Engineer: An aspartate on a short loop between two strands sits at the heart of this site. The target is a cupin type-2 domain-containing protein from Nitrobacteraceae, and the binder is an antibody Fv, numbered sequentially along each chain.

Target: MQKLFLTSIIAMLISSAHAQGITRDELKRADLTGKDMDVIVTIVTVLPGENLPRHIHPGEEVVYVLDGAMLELPDGSQRQFPTGAATINIRNVPHAEFKVAGDKALKMLTVHIVDKGKPVTEVVK

Starting design: VH: QVQLVQSGAEVKKPGASVKVSCKAFGYTFTDYLIHWVRQAPGQGLEWVGWIRASSGKTKYAQKFQGRVTMTRDTSISTAYMELSRLRSDDTAVYYCARGKVKKPGSGFDVWGQGTMVTVSS VL: DIQMTQSPSSVSASVGDRVTIACRASQDVEGLLNWYQQRPGKAPQLLIYAADNLQSGVPSRFSGSGSGTDFTLTINSLQPEDFATYYCQQNYWAPLTFGGGTKLEIK

Folding the sequences together gives this model.
């Protein structure tokens, strides 16, 4: 009986991970009290070699790094994004463009506090 | 001691290609990036792109995408930039410049002497 | 693209003067702003990296400051060899763009 639950969890995680090289597993979602906004908790995984494009959000994004990785920046330099790092990305301020270098995936806990009815993430050029 | 030495001046006709070389001395070539920057006569500086010496990975300014190819030969510590389908407005001095991989934001700390490329009919 | 606007485009000054050159980015560059000096007929040389870090071998009369979108290069007590063109450059976002330059001329 216990083996069936473990098998289902593993299969679901595997099938969600490799289609795009970037996965966003939504864990929780709630209304922000007193505002017309959502609070969204997500695990974001970026596989080695994948590029996280420049993007914005219609609200704040809190990031906590669960599994750090080496990042390639637009000028070709590299920076370790360490496990345990935290940052807040401000509404409508572009952030990212980086590629995950090396052989480790980047894994982040994110919290988006964003306007209802808008895309959580919008790629910009 | 640390220096980048570029190939000599080139005169080309419109529609031709040019390949500029940049040889590194006095440091471990594969630890760094090579950037290419051009300067038309009497004008400012314009970034063309970079190549990572270790892997050969490149990034080009969109303006040059499809006309520029950057390569390197690690056995002779040399980077190359080839620009095709030349036009008169490609007339410029082309510089190679070294960038650090492990220090983001450290700028271009060593520059080649420049290579004048003149495109005229 | 991030546009880099330098001011003034030229300045006349005397040996011993203090000169300030401004650079404005069209958006926040996260302090990834460099300054280069170019003497006539020569390649550019790095002066300041990451807004306020003096490159090794550059005289201490050069300094950089600023954050966000607004940056300044200051030259204290100008010397004869400082008459050149100065460029700011952001390396936060590709394409890595330069300012239009500021020509510093002897008065």
């Amino acid at each position: 009986m216990q083996k069936l639950f473990l098998t289902s969890i593993i299969a679901m995680l595997i099938s969600s991970a490799h289609a795009q090289g970037i996965t966003r597993d939504e864990l929780k979602r709630a209304d922000l009290t007193g505002k017309d906004m959502d609070v969204i908790v997500t695990i974001v995984t970026v596989l080695p070699g994948e590029n996280l494009p420049r993007h914005i959000h219609p609200g704040e994004e809190v990031v906590y790094v669960l599994d750090g990785a080496m990042l390639e920046l637009p000028d070709g330099s590299q920076r370790q994004f360490p496990t345990g790092a935290a940052t807040i990305n401000i509404r409508n301020v572009p952030h990212a463009e980086f590629k995950v270098a090396g052989d480790k995936a980047l894994k982040m806990l994110t919290v988006h506090i964003v306007d209802k009815g808008k895309p959580v993430t919008e790629v910009v050029k | 001691q640390v220096q980048l030495v570029q190939s000599g001046a080139e005169v080309k006709k419109p529609g031709a290609s040019v390949k500029v070389s940049c040889k590194a001395f006095g440091y471990t070539f594969t630890d760094y990036l090579i950037h290419w920057v051009r300067q038309a006569p009497g004008q400012g500086l314009e970034w063309v792109g970079w190549i990572r010496a270790s892997s050969g990975k490149t990034k080009y300014a969109q303006k040059f995408q499809g006309r520029v190819t950057m390569t390197r030969d690690t056995s002779i510590s040399t980077a190359y930039m080839e620009l095709s389908r030349l036009r008169s407005d490609d007339t410029a001095v082309y510089y190679c410049a070294r960038g650090k991989v492990k220090k983001p934001g450290s700028g271009f700390d060593v520059w080649g002497q420049g290579t004048m490329v003149t495109v005229s009919s | 693209d991030i546009q880099m606007t330098q001011s003034p485009s030229s300045v006349s000054a005397s040996v011993g003067d203090r000169v300030t050159i401004a650079c404005r980015a069209s958006q926040d560059v996260e302090g990834l702003l460099n300054w280069y000096q170019q003497r006539p007929g020569k390649a550019p040389q790095l002066l300041i990296y990451a807004a306020d870090n003096l490159q090794s071998g550059v005289p201490s009369r050069f300094s950089g400051s600023g954050s966000g979108t607004d940056f300044t290069l200051t030259i204290n007590s100008l010397q004869p060899e400082d008459f050149a063109t100065y460029y700011c450059q952001q390396n936060y976002w590709a394409p890595l763009t330069f300012g239009g330059g500021t020509k510093l001329e002897i008065k």

Analyst: That is target D75, flanked by P74 and G76. The structures and binding effects here are all predictions, and experiments might show something different.

Engineer: Take light Y92N/L96D. The tyrosine grazes target P74, P94 and H95, and the leucine rests against D75. Is this a worse binder than the start?

Analyst: Yes, it is predicted to bind worse, so the start remains the working design. No reliable pose emerges. Placing an acid beside target D75 may cause repulsion, though either replacement could be responsible.

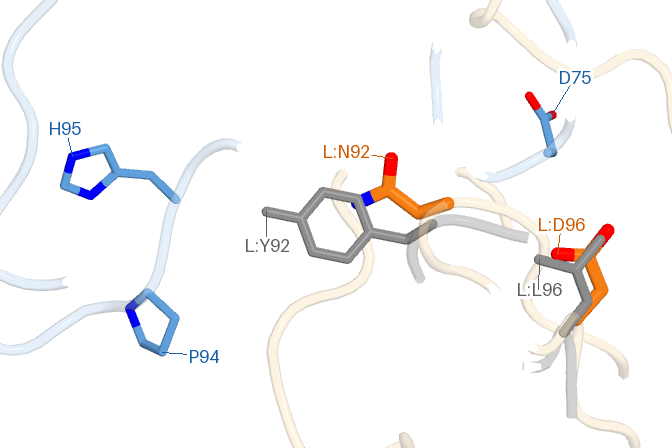
Light Y92N/L96D overlaid on the earlier pose, with old side chains gray, new ones orange, and target D75, P94 and H95 blue. In every panel, a dashed line is a polar contact in that particular model; the text follows the consensus of the predictions, so the two can differ.

Engineer: Heavy L33 lies against target G76, and light W93 against target R54. Is a design with heavy L33D/light W93D going to bind worse?

Analyst: Yes, worse in the predictions, and its pose is uncertain. Burying charge where hydrophobic side chains sat could be costly, but the two effects can't be separated.

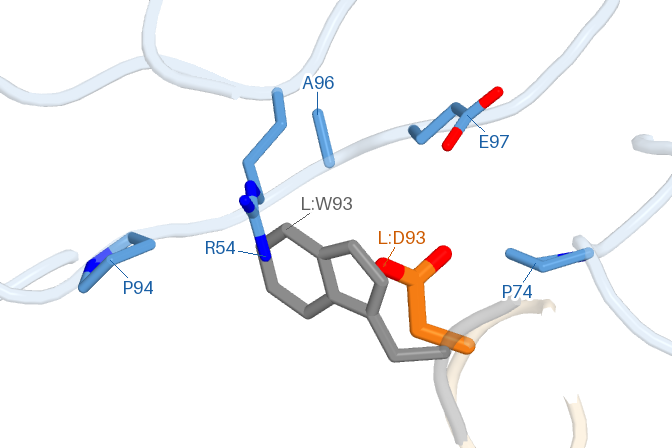
Light W93D overlaid on the earlier pose, near target R54, P94 and E97.

Engineer: Heavy R52 forms a salt bridge with target E72, hydrogen-bonds to the G76 backbone and leans on Q78. Could heavy R52K weaken the interaction?

Analyst: Yes, weaker binding is expected, with no dependable pose. Lysine keeps the charge, so the position probably needs arginine's reach and its ability to bond to two partners at once.

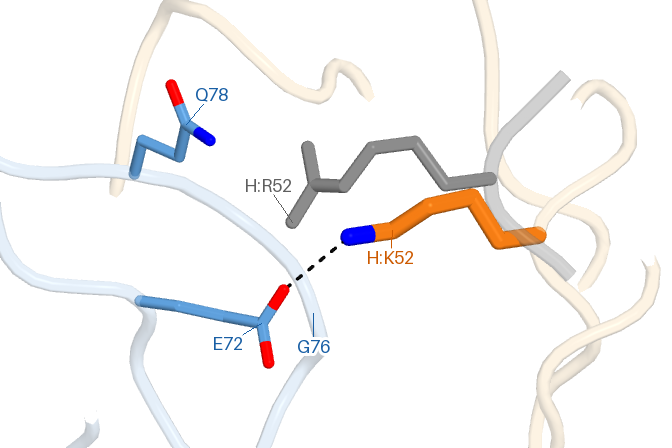
Heavy R52K with target E72, G76 and Q78.

Engineer: Heavy W50 covers target E72, D75 and G76 and bonds to the P74 backbone. Heavy V101 sits against target Q78, their backbones hydrogen-bonded. Is binding preserved with heavy W50R/V101L?

Analyst: No, predicted binding is reduced, and the complex can't be placed with confidence. Losing the broad ring may hurt, as may losing valine's preference for an extended backbone.

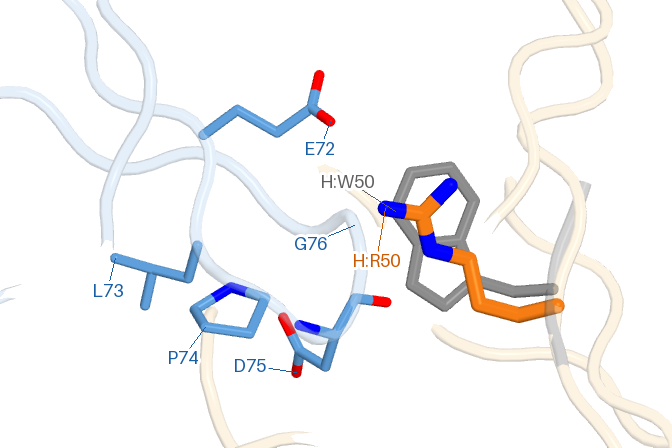
Heavy W50R with target E72, P74, D75 and G76.

Engineer: Light A94 only brushes target P74. Does light A94S make the binder stickier?

Analyst: Yes, stickier as modelled, and this becomes the working design. Light S94 hydrogen-bonds through its backbone to target R54 and E97, although heavy R52 slips off target Q78 and heavy K59 loses its salt bridge to target E97. Serine may help by settling the loop into a better position.

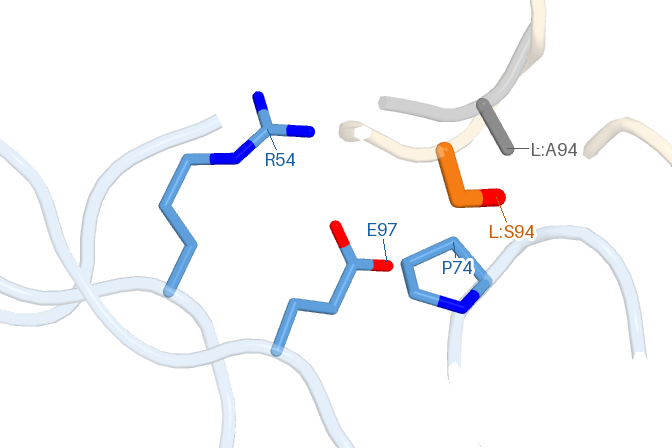
Light A94S with target R54, P74 and E97.

Engineer: Light W93 now contacts target R54, P94, H95 and E97. Would you expect light W93Q to help engagement?

Analyst: No, it is predicted to hinder it. Glutamine keeps only target R54, adding a hydrogen bond there. Light Q27 also bonds to that arginine, and heavy R52 regains target Q78. With gains as well as losses, the contacts don't clearly explain the decline.

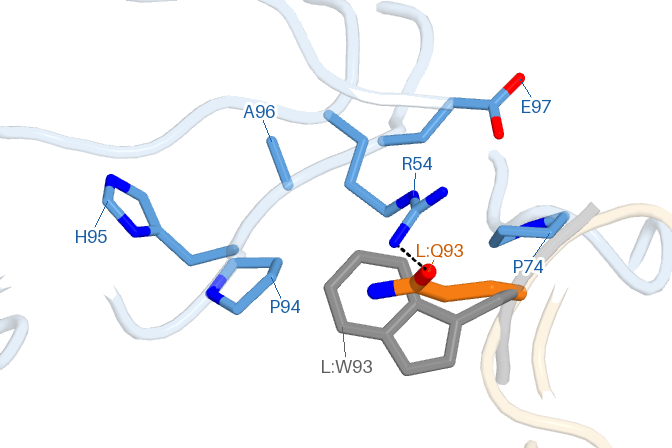
Light W93Q with target R54, P94, H95 and E97.

Engineer: Heavy G105 just reaches target D75, and light Y92 skims target P74. Is the binder worse after heavy G105Y/light Y92E than the working design is?

Analyst: Yes, it is predicted to bind far worse. The new tyrosine presses on target L73, P74 and D75, its backbone bonding to D75, and the glutamate forms a salt bridge with target R54. Heavy P104 loses target S77. Perhaps the bulk displaces CDR-H3, but neither replacement can be blamed alone.

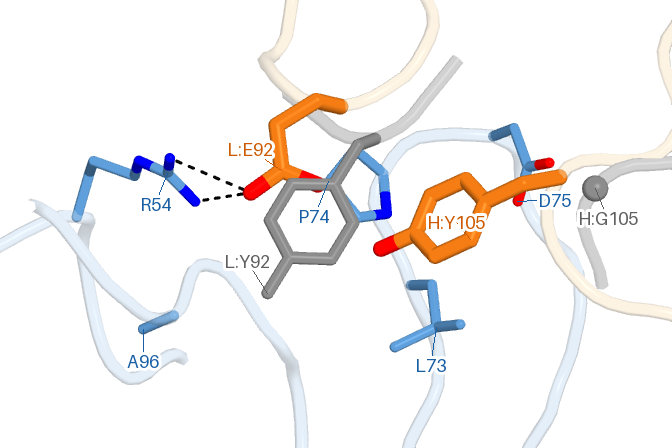
Heavy G105Y/light Y92E with target R54, L73, P74 and D75.

Engineer: Light W93G removes the ring lying against target R54, P94, H95 and E97. Is that design going to bind worse?

Analyst: No, about equally by prediction, and the working design keeps tryptophan. Glycine hardly meets target R54, P74 and E97, while heavy K59 recovers its salt bridge to target E97. The ring apparently brings little net benefit despite its contacts.

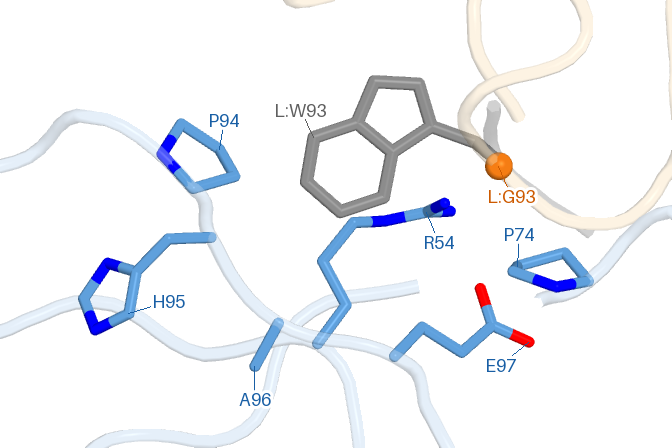
Light W93G with target R54, P74, P94 and E97.

Engineer: Heavy W50 still spans target E72, D75 and G76 and bonds to the P74 backbone. Could heavy W50Y weaken the interaction?

Analyst: Yes, the computed weakening is large. Tyrosine still touches target D75 and G76 and hydrogen-bonds to E72, and heavy K59 pairs with target E97, but the bond to target P74 is gone. The loop seems to need tryptophan's particular shape and ring NH.

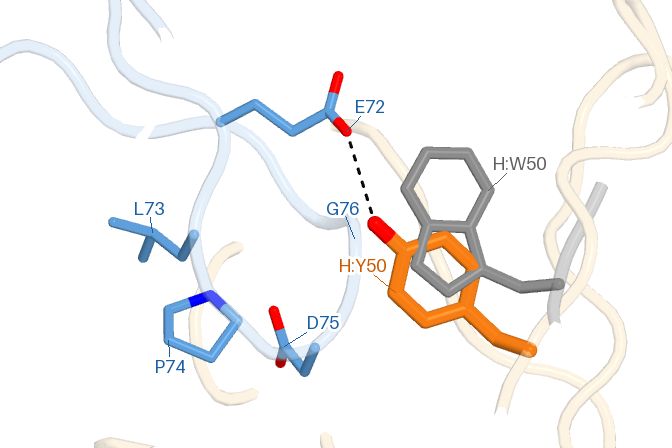
Heavy W50Y with target E72, P74, D75 and G76.

Engineer: Heavy R52 holds target E72 and G76, and the light S94 backbone holds target R54 and E97. Is binding preserved with heavy R52T/light S94K?

Analyst: No, predicted binding falls sharply, and there is no trustworthy pose. Threonine is short and uncharged, so it probably can't do the arginine's job, although the lysine may also contribute.

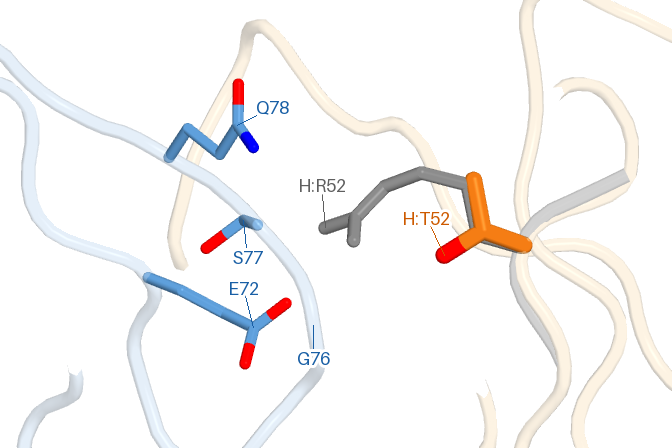
Heavy R52T overlaid on the earlier pose, near target E72, G76 and Q78.

Engineer: Heavy K57 forms a salt bridge with target E72 but sits near the like charge of target K99. Heavy K100 grazes target S77. Does heavy K57W/K100N make the binder stickier?

Analyst: No, less sticky as modelled. Tryptophan rests on target K99, and asparagine still only grazes target S77. Heavy K59 gains a salt bridge to target E97, and the heavy G105 backbone bonds to target D75. Losing the link to target E72 may outweigh those gains, though the replacements aren't separated.

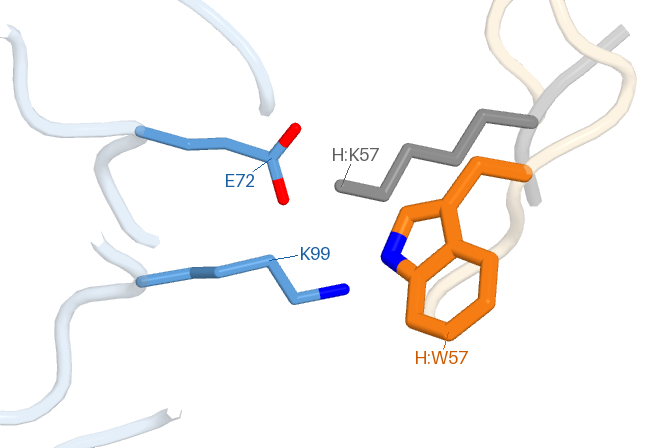
Heavy K57W with target E72 and K99.

Engineer: Heavy K57H/light W93G changes that lysine beside target E72 and K99, and removes the ring from target R54, P94, H95 and E97. Would you expect it to help engagement?

Analyst: Yes, it is predicted to help, and both replacements enter the working design. Histidine hydrogen-bonds to target E72 and K99, while glycine makes little contact. Light I2 and Q27 reach target R54, and heavy R52 regains target Q78. Glycine alone is about neutral, which points to histidine or the combination. Histidine plausibly satisfies both neighbors without lysine's charge repulsion.

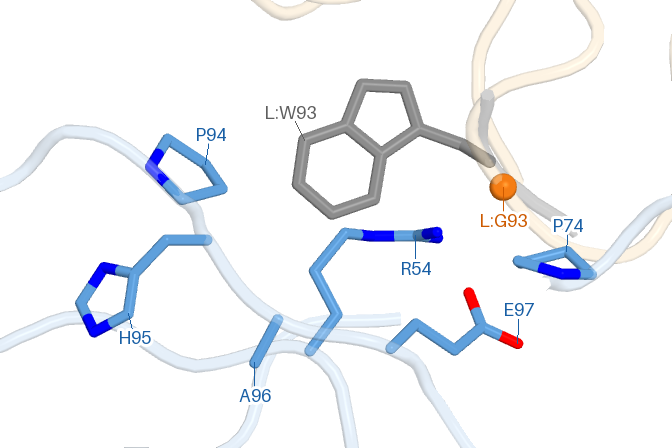
Light W93G with target R54, P74, H95 and E97.

Engineer: Heavy R52 engages target E72, G76 and Q78, while light N91 touches and hydrogen-bonds to target D75. Is the binder worse after heavy R52S/light N91P than the working design is?

Analyst: Yes, far worse in the predictions. Serine makes no lasting contact, and proline meets target D75 without the bond. Light I2, Y92 and S94 lose links to target R54, P94 and E97 respectively, though heavy K59 pairs with target E97. Losing the arginine is a likely cause, and proline may also distort CDR-L3.

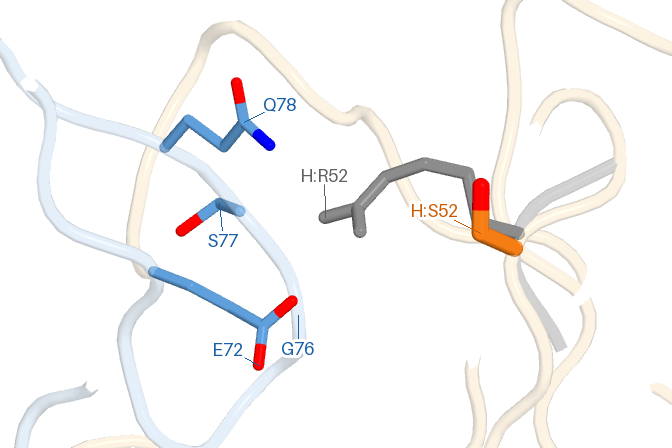
Heavy R52S with target E72, G76 and Q78.

Engineer: Light N91T changes only the asparagine bonded to target D75. Is that design going to bind worse?

Analyst: No, it is predicted to bind better and becomes the working design. Threonine gives up the bond and only skims target P74 and D75, so the contacts don't explain the gain.

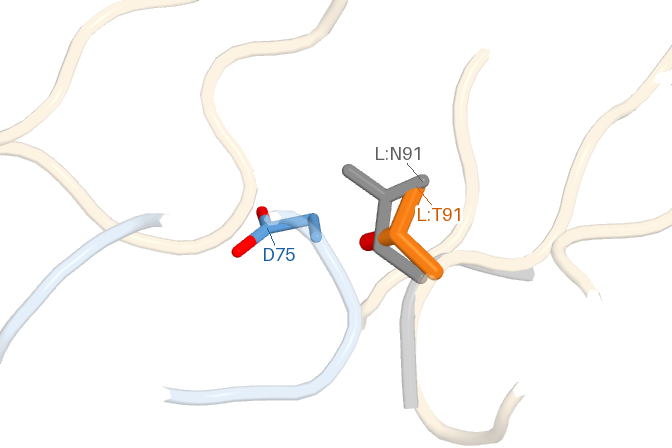
Light N91T with target D75.

Engineer: Light G93 has just glancing contact with target R54, P74 and E97. Could light G93I weaken the interaction?

Analyst: Yes, weaker binding is expected, so glycine stays. Isoleucine leans on target R54, but light S94 loses its backbone bond to target E97. A side chain branched so near the backbone may pull its neighbor out of position.

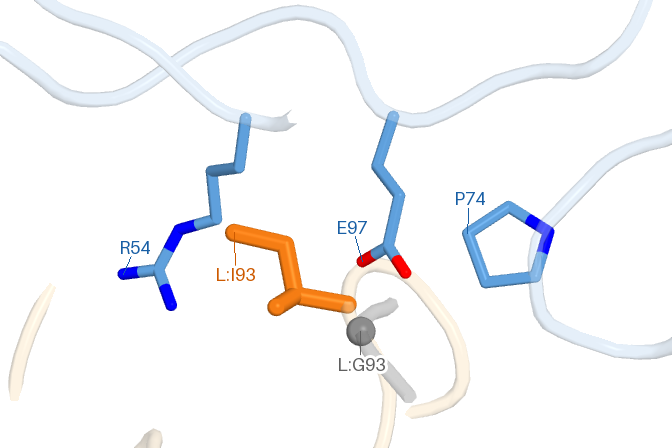
Light G93I with target R54, P74 and E97.

Engineer: Light E30 and L32, in CDR-L1, have no consistent contact with the target. Does light E30R/L32F make the binder stickier?

Analyst: Yes, stickier by prediction, and both are kept. Arginine hydrogen-bonds to the target P94 backbone, while phenylalanine finds no steady partner. Light D28 now meets target V93, and heavy P104 meets target R79. The wider interface may explain the gain, but neither replacement earns the credit alone.

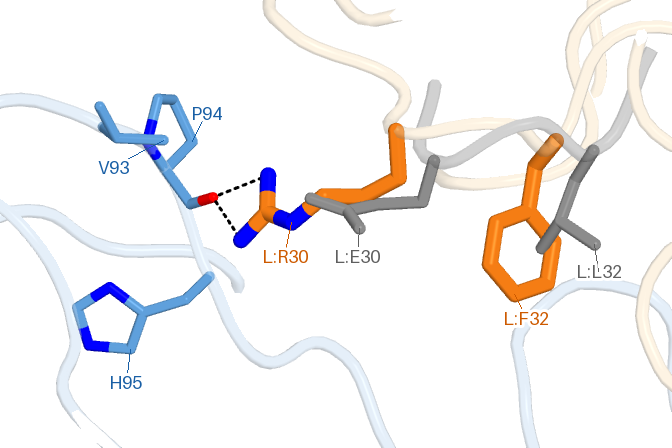
Light E30R/L32F with target V93, P94 and H95.

Engineer: Which design ranks highest overall?

Analyst: The one carrying heavy K57H and light E30R/L32F/N91T/W93G/A94S. It is predicted to bind far better than the start, and its interface is modelled with confidence.

Its sequence is: VH: QVQLVQSGAEVKKPGASVKVSCKAFGYTFTDYLIHWVRQAPGQGLEWVGWIRASSGHTKYAQKFQGRVTMTRDTSISTAYMELSRLRSDDTAVYYCARGKVKKPGSGFDVWGQGTMVTVSS VL: DIQMTQSPSSVSASVGDRVTIACRASQDVRGFLNWYQQRPGKAPQLLIYAADNLQSGVPSRFSGSGSGTDFTLTINSLQPEDFATYYCQQTYGSPLTFGGGTKLEIK

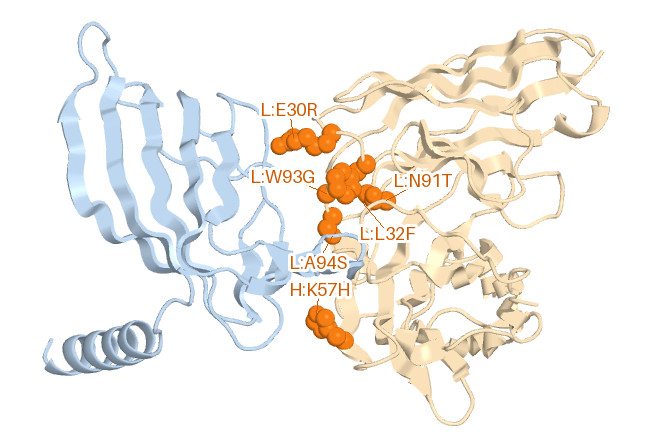
The whole final complex, with the target pale blue, the binder pale orange and side chains that differ from the start as orange spheres.

Engineer: What does this target want from a binder?

Analyst: The predictions favor a close grip on target E72 through Q78, including its backbone. That calls for tryptophan at heavy 50, arginine at heavy 52 and, apparently, a hydrogen-bonding histidine at heavy 57 between target E72 and K99. Heavy L33, V101 and P104 and light L96 supply nonpolar contact, while heavy H35 and G105 bond to target D75.

On the light chain, they favor threonine at 91, serine at 94 with its backbone reaching target E97, and R30 together with F32. Glycine suffices at light 93, and light Y92 links target R54 and P94.

They argue against even conservative replacements of heavy W50 or R52, and against glutamine or isoleucine at light 93. Less certainly, since the evidence comes from paired replacements, they also disfavor new acids near target D75 and G76, and bulky rings at heavy 57 or 105.